# Fitting a nanobody to the helices of a GNAT acetyltransferase

How does a binder cover a surface where oily side chains and carboxylates lie side by side? Burying the first is favorable, but taking water away from the second is costly. That is the problem posed by a helical patch on a GNAT family N-acetyltransferase from Bacteroidales, approached here with a 112-residue nanobody.

The target sequence: MIRDLQEKDIPRILDIWLDSNLEAHHFISDGFWFKNLPFVETTLPQSEVYVCLFHDSIVGFIGLSDDFIEGLFVASEYRSQGIGKQLLDYVKQEHHTLKLNVYIKNMRAVDFYKRNGFHINTNFIDEQTGENNHEMIWSKRQVL

The starting nanobody: EVQLVESGGGLVQAGGSLRLSCVASGITDPYEVTAWYRQPPGNERDWVATIWEDVPFYADSVKGRFTVSRDNAKNTLYLQMNSLEPEDTATYYCWDHKDSIWGQGTLVTVSS

Folding the sequences together gives this model.
């Protein structure tokens, strides 16, 4: 089940956010994620955020600002069960275009977005980490 | 209502040691305090150390000198600070992401 973020969800969401980033981004100092954690806590309630539940537990979430995906995260024990795709398909219903940034070294995430209809639009260097990124774009197909 | 109270700050000469404590009080449920941050005079708050899933993590500037630990029975987080340097001068805060709260801070001043 997918629903809007509630204030009570924030501690679990931060756990998923931190675990996911530490695991997926070994090429970035752990300190980067710990330094940003309090900022993420204060900004999440102000964003468009959806959570995915399984047996009444939050197992993943997606956060957006307008058409930009700020992040898509799935708890490690629930990966490869289609939860990332479910969250992505949920937000595709109400958006004509979606954009995101992904670190090029996060090959699993790059492959995930390609399989889900995103294309690489441009590359750039993330100023905060010095790491190379793809900007990726998805556009809704017109139904005739 | 959950409250975090830091203590153990003070004035110390370079090369000295201090041990900070953060005591959590308030609600009857178990409470988890995980992290230390610090705010040097005139600067933004920066990360120091975290216990995450029972694993300690440290900022590069404090590795080998600081040790974070916790006593869950006392709901207390500790920061043992050894080989203190003038750049360690800051107000030290503990933080709990579950309740989104900060302590009031304890001032550490390291003189040269």
């Amino acid at each position: 089940m997918i629903r809007d973020l509630q204030e009570k969800d924030i501690p679990r969401i931060l756990d998923i956010w931190l675990d996911s980033n530490l695991e997926a981004h070994h090429f970035i100092s752990d300190g980067f994620w710990f330094k940003n954690l309090p900022f993420v806590e204060t900004t999440l309630p102000q964003s468009e955020v959806y959570v995915c539940l399984f047996h009444d537990s939050i197992v993943g979430f997606i956060g957006l600002s307008d058409d930009f995906i700020e992040g898509l995260f799935v708890a490690s024990e629930y990966r490869s069960q289609g939860i990332g795709k479910q969250l992505l398909d949920y937000v595709k219903q109400e958006h004509h275009t979606l954009k995101l940034n992904v670190y090029i070294k996060n090959m699993r995430a790059v492959d995930f977005y390609k399989r889900n209809g995103f294309h690489i639009n441009t590359n750039f260097i993330d100023e905060q980490t010095g790491e190379n990124n793809h900007e990726m774009i998805w556009s809704k197909r017109q139904v005739l | 209502e959950v409250q975090l109270v830091e203590s153990g700050g003070g004035l110390v000469q370079a090369g000295g040691s201090l041990r900070l404590s953060c005591v959590a009080s308030g609600i009857t449920d178990p409470y988890e305090v995980t992290a230390w941050y610090r705010q040097p005079p005139g600067n933004e708050r920066d990360w120091v150390a975290t216990i995450w899933e029972d694993v300690p993590f440290y900022a590069d500037s404090v590795k080998g000198r600081f040790t974070v630990s916790r006593d869950n029975a006392k709901n207390t987080l500790y920061l043992q600070m050894n080989s203190l340097e003038p750049e360690d001068t800051a107000t030290y805060y503990c933080w709990d992401h579950k309740d989104s709260i900060w302590g009031q801070g304890t001032l550490v001043t390291v003189s040269s």

Residues are numbered sequentially along each chain, rather than by an antibody scheme. Every structure and every shift in binding described here comes from computation, with nothing measured.

At the start, the nanobody's framework residues Tyr37, Trp47 and Trp102 cover the target's stretch from Gly31 to Pro38. Its CDR2 loop lies against the target's Leu18, Asp19 and Phe34, while CDR3 reaches from Pro11 to Glu41. Each trial mutates the best design so far and is compared with it.

1. What does Lys98Ser do in CDR3? By the model, binding is about as likely as before. The lysine rests on the target's Pro11, and the shorter serine only grazes it, which suggests that this contact contributes little. The starting design stays.

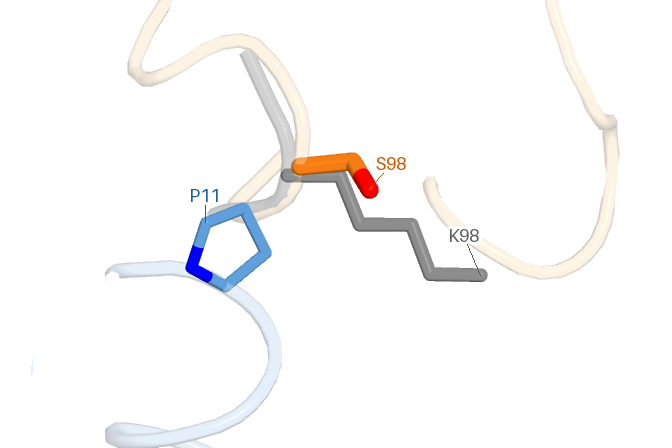
Lys98Ser beside the target's Pro11, with the old side chain in gray, the new one in orange and target residues in blue. Only one of the repeated predictions is pictured each time, with dashes for its possible hydrogen bonds; only those that persist from model to model count as bonds in the text.

2. How does Thr50Tyr fare in CDR2? It brings a large predicted loss. The small threonine sits against the target's Phe34, whereas the tyrosine variant cannot be placed on the target with confidence. The ring may be too bulky for the space, though there is no dependable structure to confirm that.

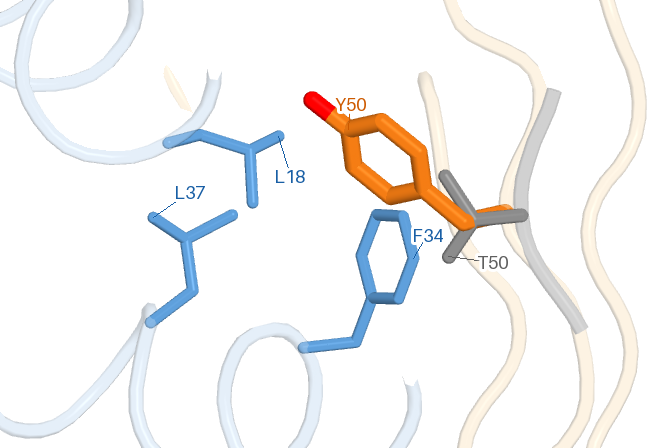
Thr50Tyr with the target's Leu18, Phe34 and Leu37.

3. What comes of Phe57Ile/Asp96Gln/Lys98Asp? This variant is less likely to bind, by the model. In CDR2, Phe57 spans the target's Asp30 and Phe34, but isoleucine reaches only Phe34. In CDR3, position 96 has no stable contact either way, and Asp98 merely brushes Pro11. The reduced coverage may matter, but the three mutations cannot be separated.

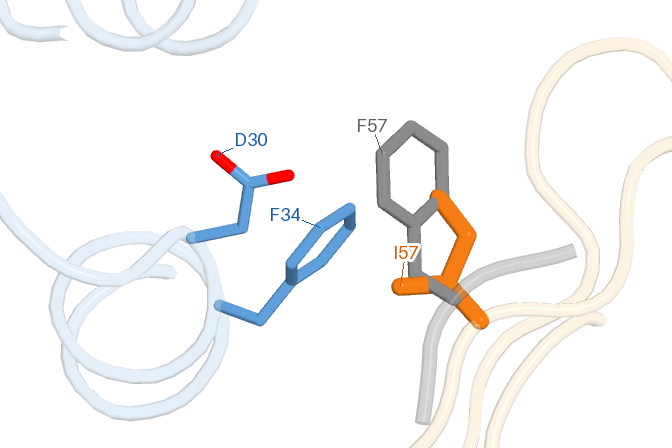
Phe57Ile with the target's Asp30 and Phe34.

4. What about Ser100Arg in CDR3? The result is a predicted gain. Serine offers a hydrogen bond to the target's Glu41. Arginine forms salt bridges with both Glu41 and Glu7, and also lies against Ile10. A long hydrocarbon stem with a positive tip seems well suited to an oily spot flanked by acids. This becomes the best design so far.

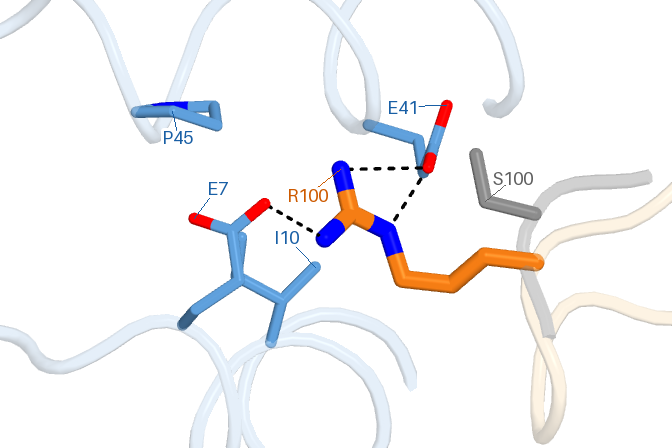
Ser100Arg with the target's Glu7, Ile10, Glu41 and Pro45.

5. How does Lys98Leu compare? The model makes it much less likely to bind. With Arg100 in place, Lys98 hardly meets the target's Pro11, while leucine settles against it. That added contact does not explain the loss, and lysine stays.

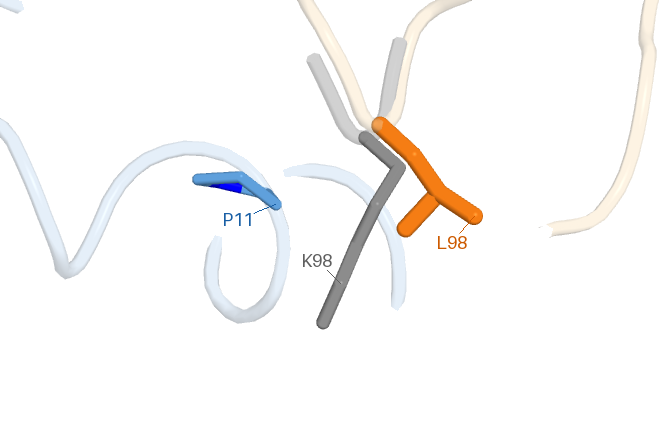
Lys98Leu beside the target's Pro11.

6. And the pair Glu53Ile/Lys98Leu? The predicted loss is large, and no reliable complex emerges. In CDR2, Glu53 sits close to the target's Asp19, so isoleucine removes a likely repulsion. But Lys98Leu does badly on its own, which leaves the effect of Glu53Ile unknown.

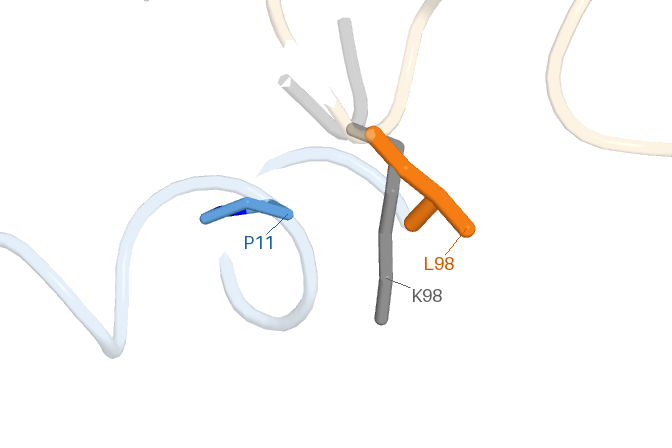
The Lys98Leu mutation of this pair, with the target's Pro11.

7. What happens with Arg100Gln? Binding becomes far less likely, by the model. Glutamine still lies against the target's Ile10 and Glu41, but both salt bridges disappear. Since the packing largely survives, the positive charge is probably much of what arginine supplies. Arg100 is kept.

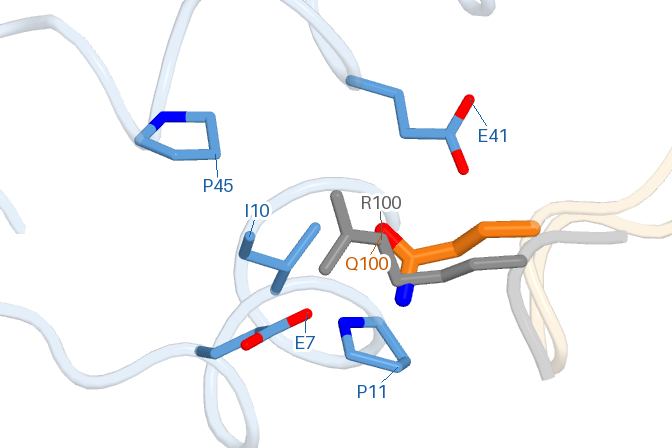
Arg100Gln with the target's Glu7, Ile10, Pro11, Glu41 and Pro45.

8. Where does Glu53Phe/Phe57Thr/Trp95Leu lead? It leads to a large predicted loss, with the nanobody's position left uncertain. Before the change, Trp95 in CDR3 covers the target's Leu37, Pro38 and Glu41, and Phe57 covers Asp30 and Phe34. Shrinking both rings plausibly costs too much contact surface, although the new phenylalanine at 53 could also be responsible.

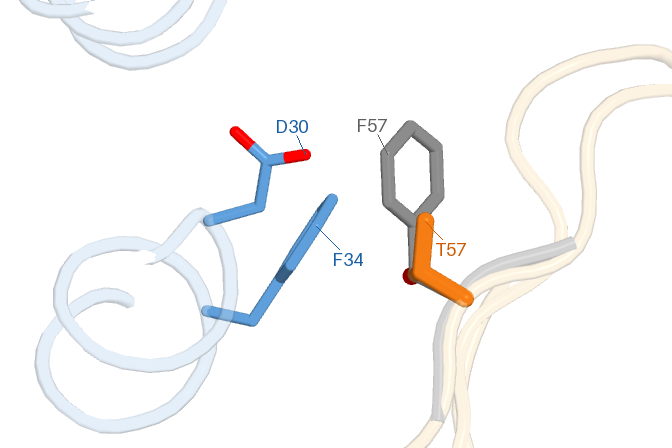
Phe57Thr with the target's Asp30 and Phe34, the variant laid onto the earlier design's pose.

9. What is the effect of Phe57His/Arg100Gln? The model rates this pair less likely to bind. Histidine keeps contact with the target's Phe34 but leaves Asp30, and glutamine again gives up the bridges to Glu7 and Glu41. The drop is smaller than for Arg100Gln alone, perhaps because the nanobody's Trp95 now forms a hydrogen bond with Glu41.

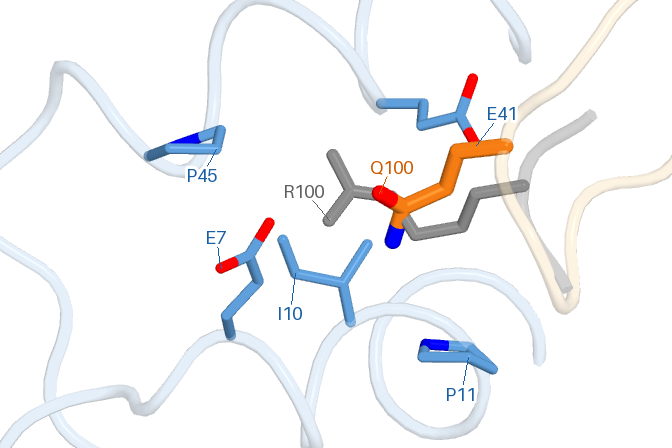
The Arg100Gln mutation of this pair, with the target's Glu7, Ile10, Pro11, Glu41 and Pro45.

10. How about Thr50Ser/Trp52Ser/Arg100Phe? Predicted binding falls sharply, and the model finds no convincing arrangement. In CDR2, Trp52 had covered the target's Asp15, Leu18, Asp19 and Phe34, with a hydrogen bond to Asp19, and serine is too small to span them. Position 100 also loses its charge and position 50 a methyl group, so several causes are possible.

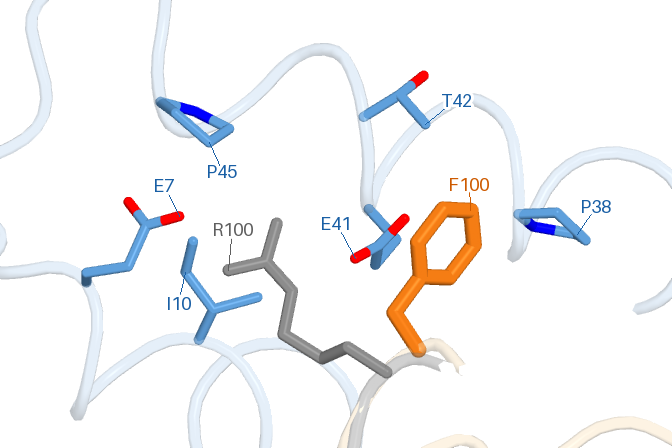
Arg100Phe with the target's Glu7, Ile10, Pro38, Glu41, Thr42 and Pro45, the variant laid onto the earlier design's pose.

11. What does Trp52Phe/Phe57Leu/Lys98Tyr give? The variant is far less likely to bind, by the model, and its contacts cannot be read reliably. Phenylalanine lacks the ring NH that lets Trp52 donate a hydrogen bond to the target's Asp19, and leucine removes the ring at 57. Either could hurt, but this trial isolates none of its mutations.

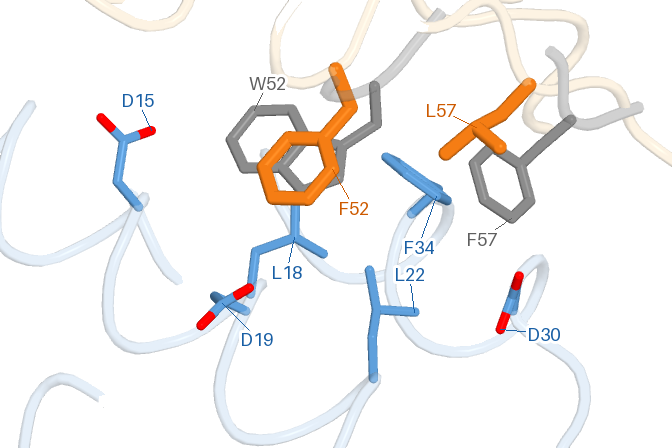
Trp52Phe and Phe57Leu with the target's Asp15, Leu18, Asp19, Leu22, Asp30 and Phe34.

12. How does the model treat Thr50Leu/Phe57Val? It predicts a large loss and settles on no trustworthy complex. Both original residues touch the target's Phe34, and one grows while the other shrinks. Both replacements are hydrophobic, so shape may matter more here than oiliness alone.

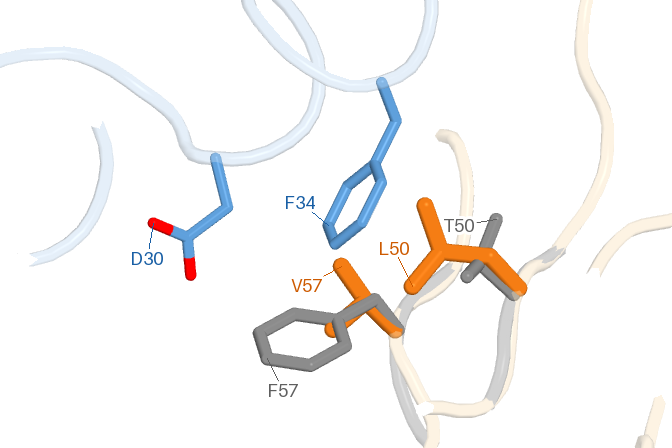
Phe57Val and Thr50Leu with the target's Asp30 and Phe34, the variant laid onto the earlier design's pose.

13. What follows from Glu53Lys/His97Met? The pair is more likely to bind, by the model. Lys53 turns a close approach of like charges into a salt bridge with the target's Asp19. In CDR3, methionine gives up histidine's hydrogen bond to Asp15 but fits against Leu14, Asp15 and Leu37. Meanwhile, the nanobody's Arg100 gains contact with Pro11, and Trp52 loses its hydrogen bond to Asp19. Better charge matching and wider hydrophobic contact may both contribute, and the two mutations are carried forward together.

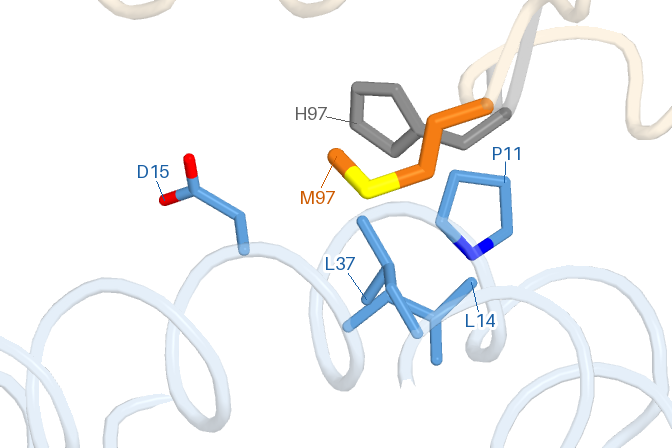
His97Met with the target's Pro11, Leu14, Asp15 and Leu37.

14. What about Phe57Tyr/Arg100Glu? A large predicted loss follows. Glutamate loses arginine's bridges to the target's Glu7 and Glu41 and touches only Pro38, as might be expected of an acid placed among acids. Tyr57 meets Phe34 but not Asp30, and the nanobody's Met97 slips off Asp15. The charge reversal is the likeliest cause, given the result for Arg100Gln, though it is not tested alone.

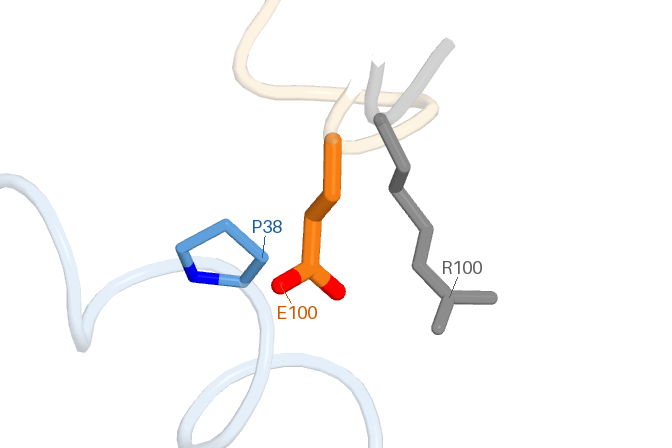
Arg100Glu with the target's Pro38, the old binder laid onto the new pose.

15. How does Lys98Tyr do by itself? Predicted binding is essentially unchanged. Tyrosine rests on the target's Pro11, which lysine only skims, while the neighboring Met97 loses contact with Asp15. As with leucine, more contact with Pro11 brings no benefit, though the contacts do not show why tyrosine is better tolerated. Lys98 stays.

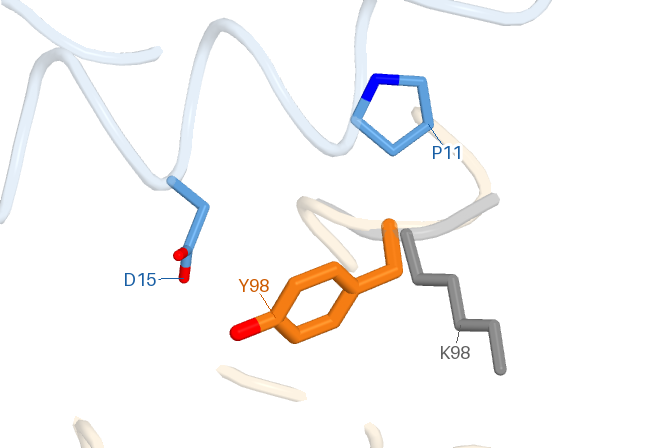
Lys98Tyr with the target's Pro11 and Asp15.

16. What comes of Glu32Ile/Val33Leu/Trp52Tyr? The model predicts a gain. In CDR1, Leu33 packs against the target's Leu37, which valine scarcely reaches, and Ile32 just brushes Asp15, where glutamate had no lasting contact. Trp52 by now lies on Leu18, Asp19 and Leu22 without a hydrogen bond. Tyrosine keeps both leucines covered and hydrogen bonds to the side chain and backbone of Asp15. Those bonds, the closer packing and the removal of an acid could all help. The three mutations join the best design so far.

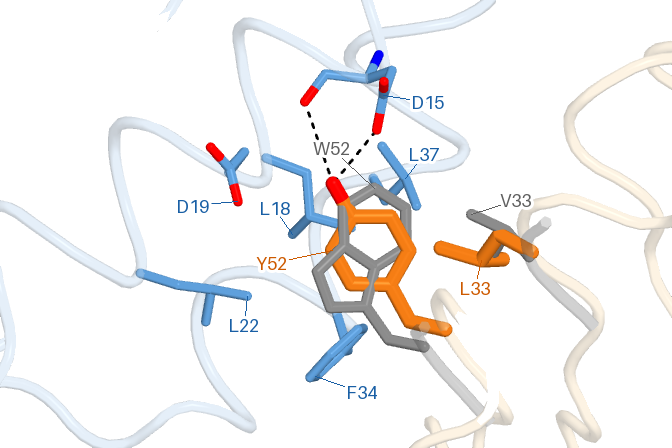
Trp52Tyr and Val33Leu with the target's Asp15, Leu18, Asp19, Leu22, Phe34 and Leu37.

17. What does Phe57Trp change? By the model, the likelihood of binding stays about level. The larger ring keeps the target's Asp30 and Phe34 and adds Leu22, but the nanobody's Tyr52 loses its own contact with Leu22. One contact appears to replace the other, and Phe57 is retained.

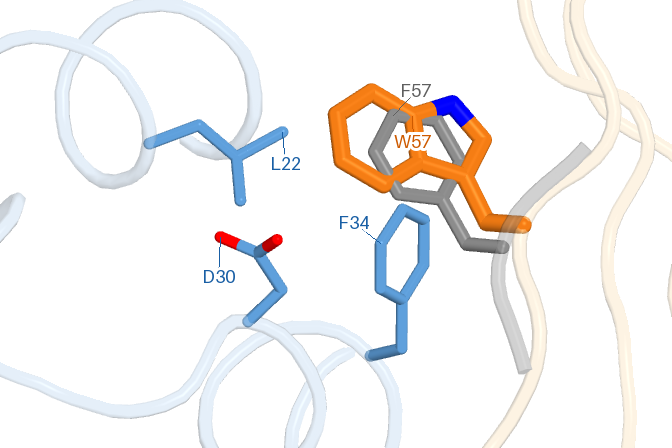
Phe57Trp with the target's Leu22, Asp30 and Phe34.

The best design overall is the one from trial 16, carrying Glu32Ile/Val33Leu/Trp52Tyr/Glu53Lys/His97Met/Ser100Arg. By the model, it is far more likely to bind than the starting nanobody, and its interface is predicted with confidence.

Its sequence: EVQLVESGGGLVQAGGSLRLSCVASGITDPYILTAWYRQPPGNERDWVATIYKDVPFYADSVKGRFTVSRDNAKNTLYLQMNSLEPEDTATYYCWDMKDRIWGQGTLVTVSS

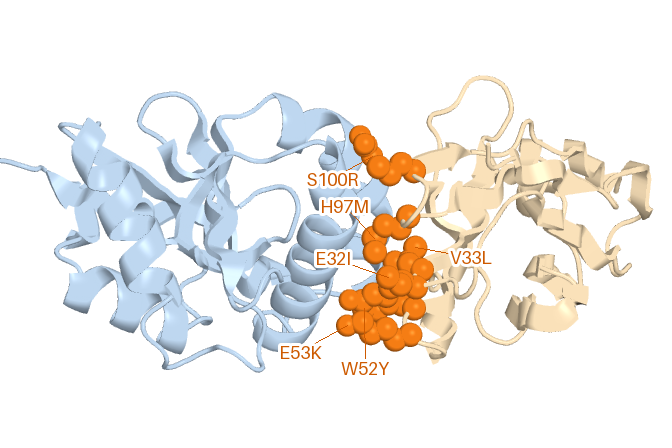
The whole final complex, with the target in pale blue, the nanobody in pale orange and the side chains that differ from the start as orange spheres.

So what does this target want? The predictions favor positive side chains facing its acids. The clearest case is arginine at nanobody position 100, bridging the target's Glu7 and Glu41. Lysine at 53, which ends up pairing with Asp15 and Asp19, fits the same pattern, although it was introduced alongside another mutation.

Between those charges, the predictions favor close hydrophobic packing. The nanobody's Leu33, Trp95 and Met97 gather around the target's Leu37, while Tyr37, Trp47 and Trp102 cover the stretch from Gly31 to Pro38. Position 52 appears to suit a ring that can also donate a hydrogen bond. Around the target's Phe34, the favored arrangement is threonine at 50 with phenylalanine or tryptophan at 57.

The predictions argue against a neutral or acidic residue at 100, a bulkier one at 50, and leucine at 98, where extra contact with the target's Pro11 earns nothing. Shrinking the rings at 52, 57 or 95 to non-aromatic side chains also looks risky, though that evidence comes only from combined mutations.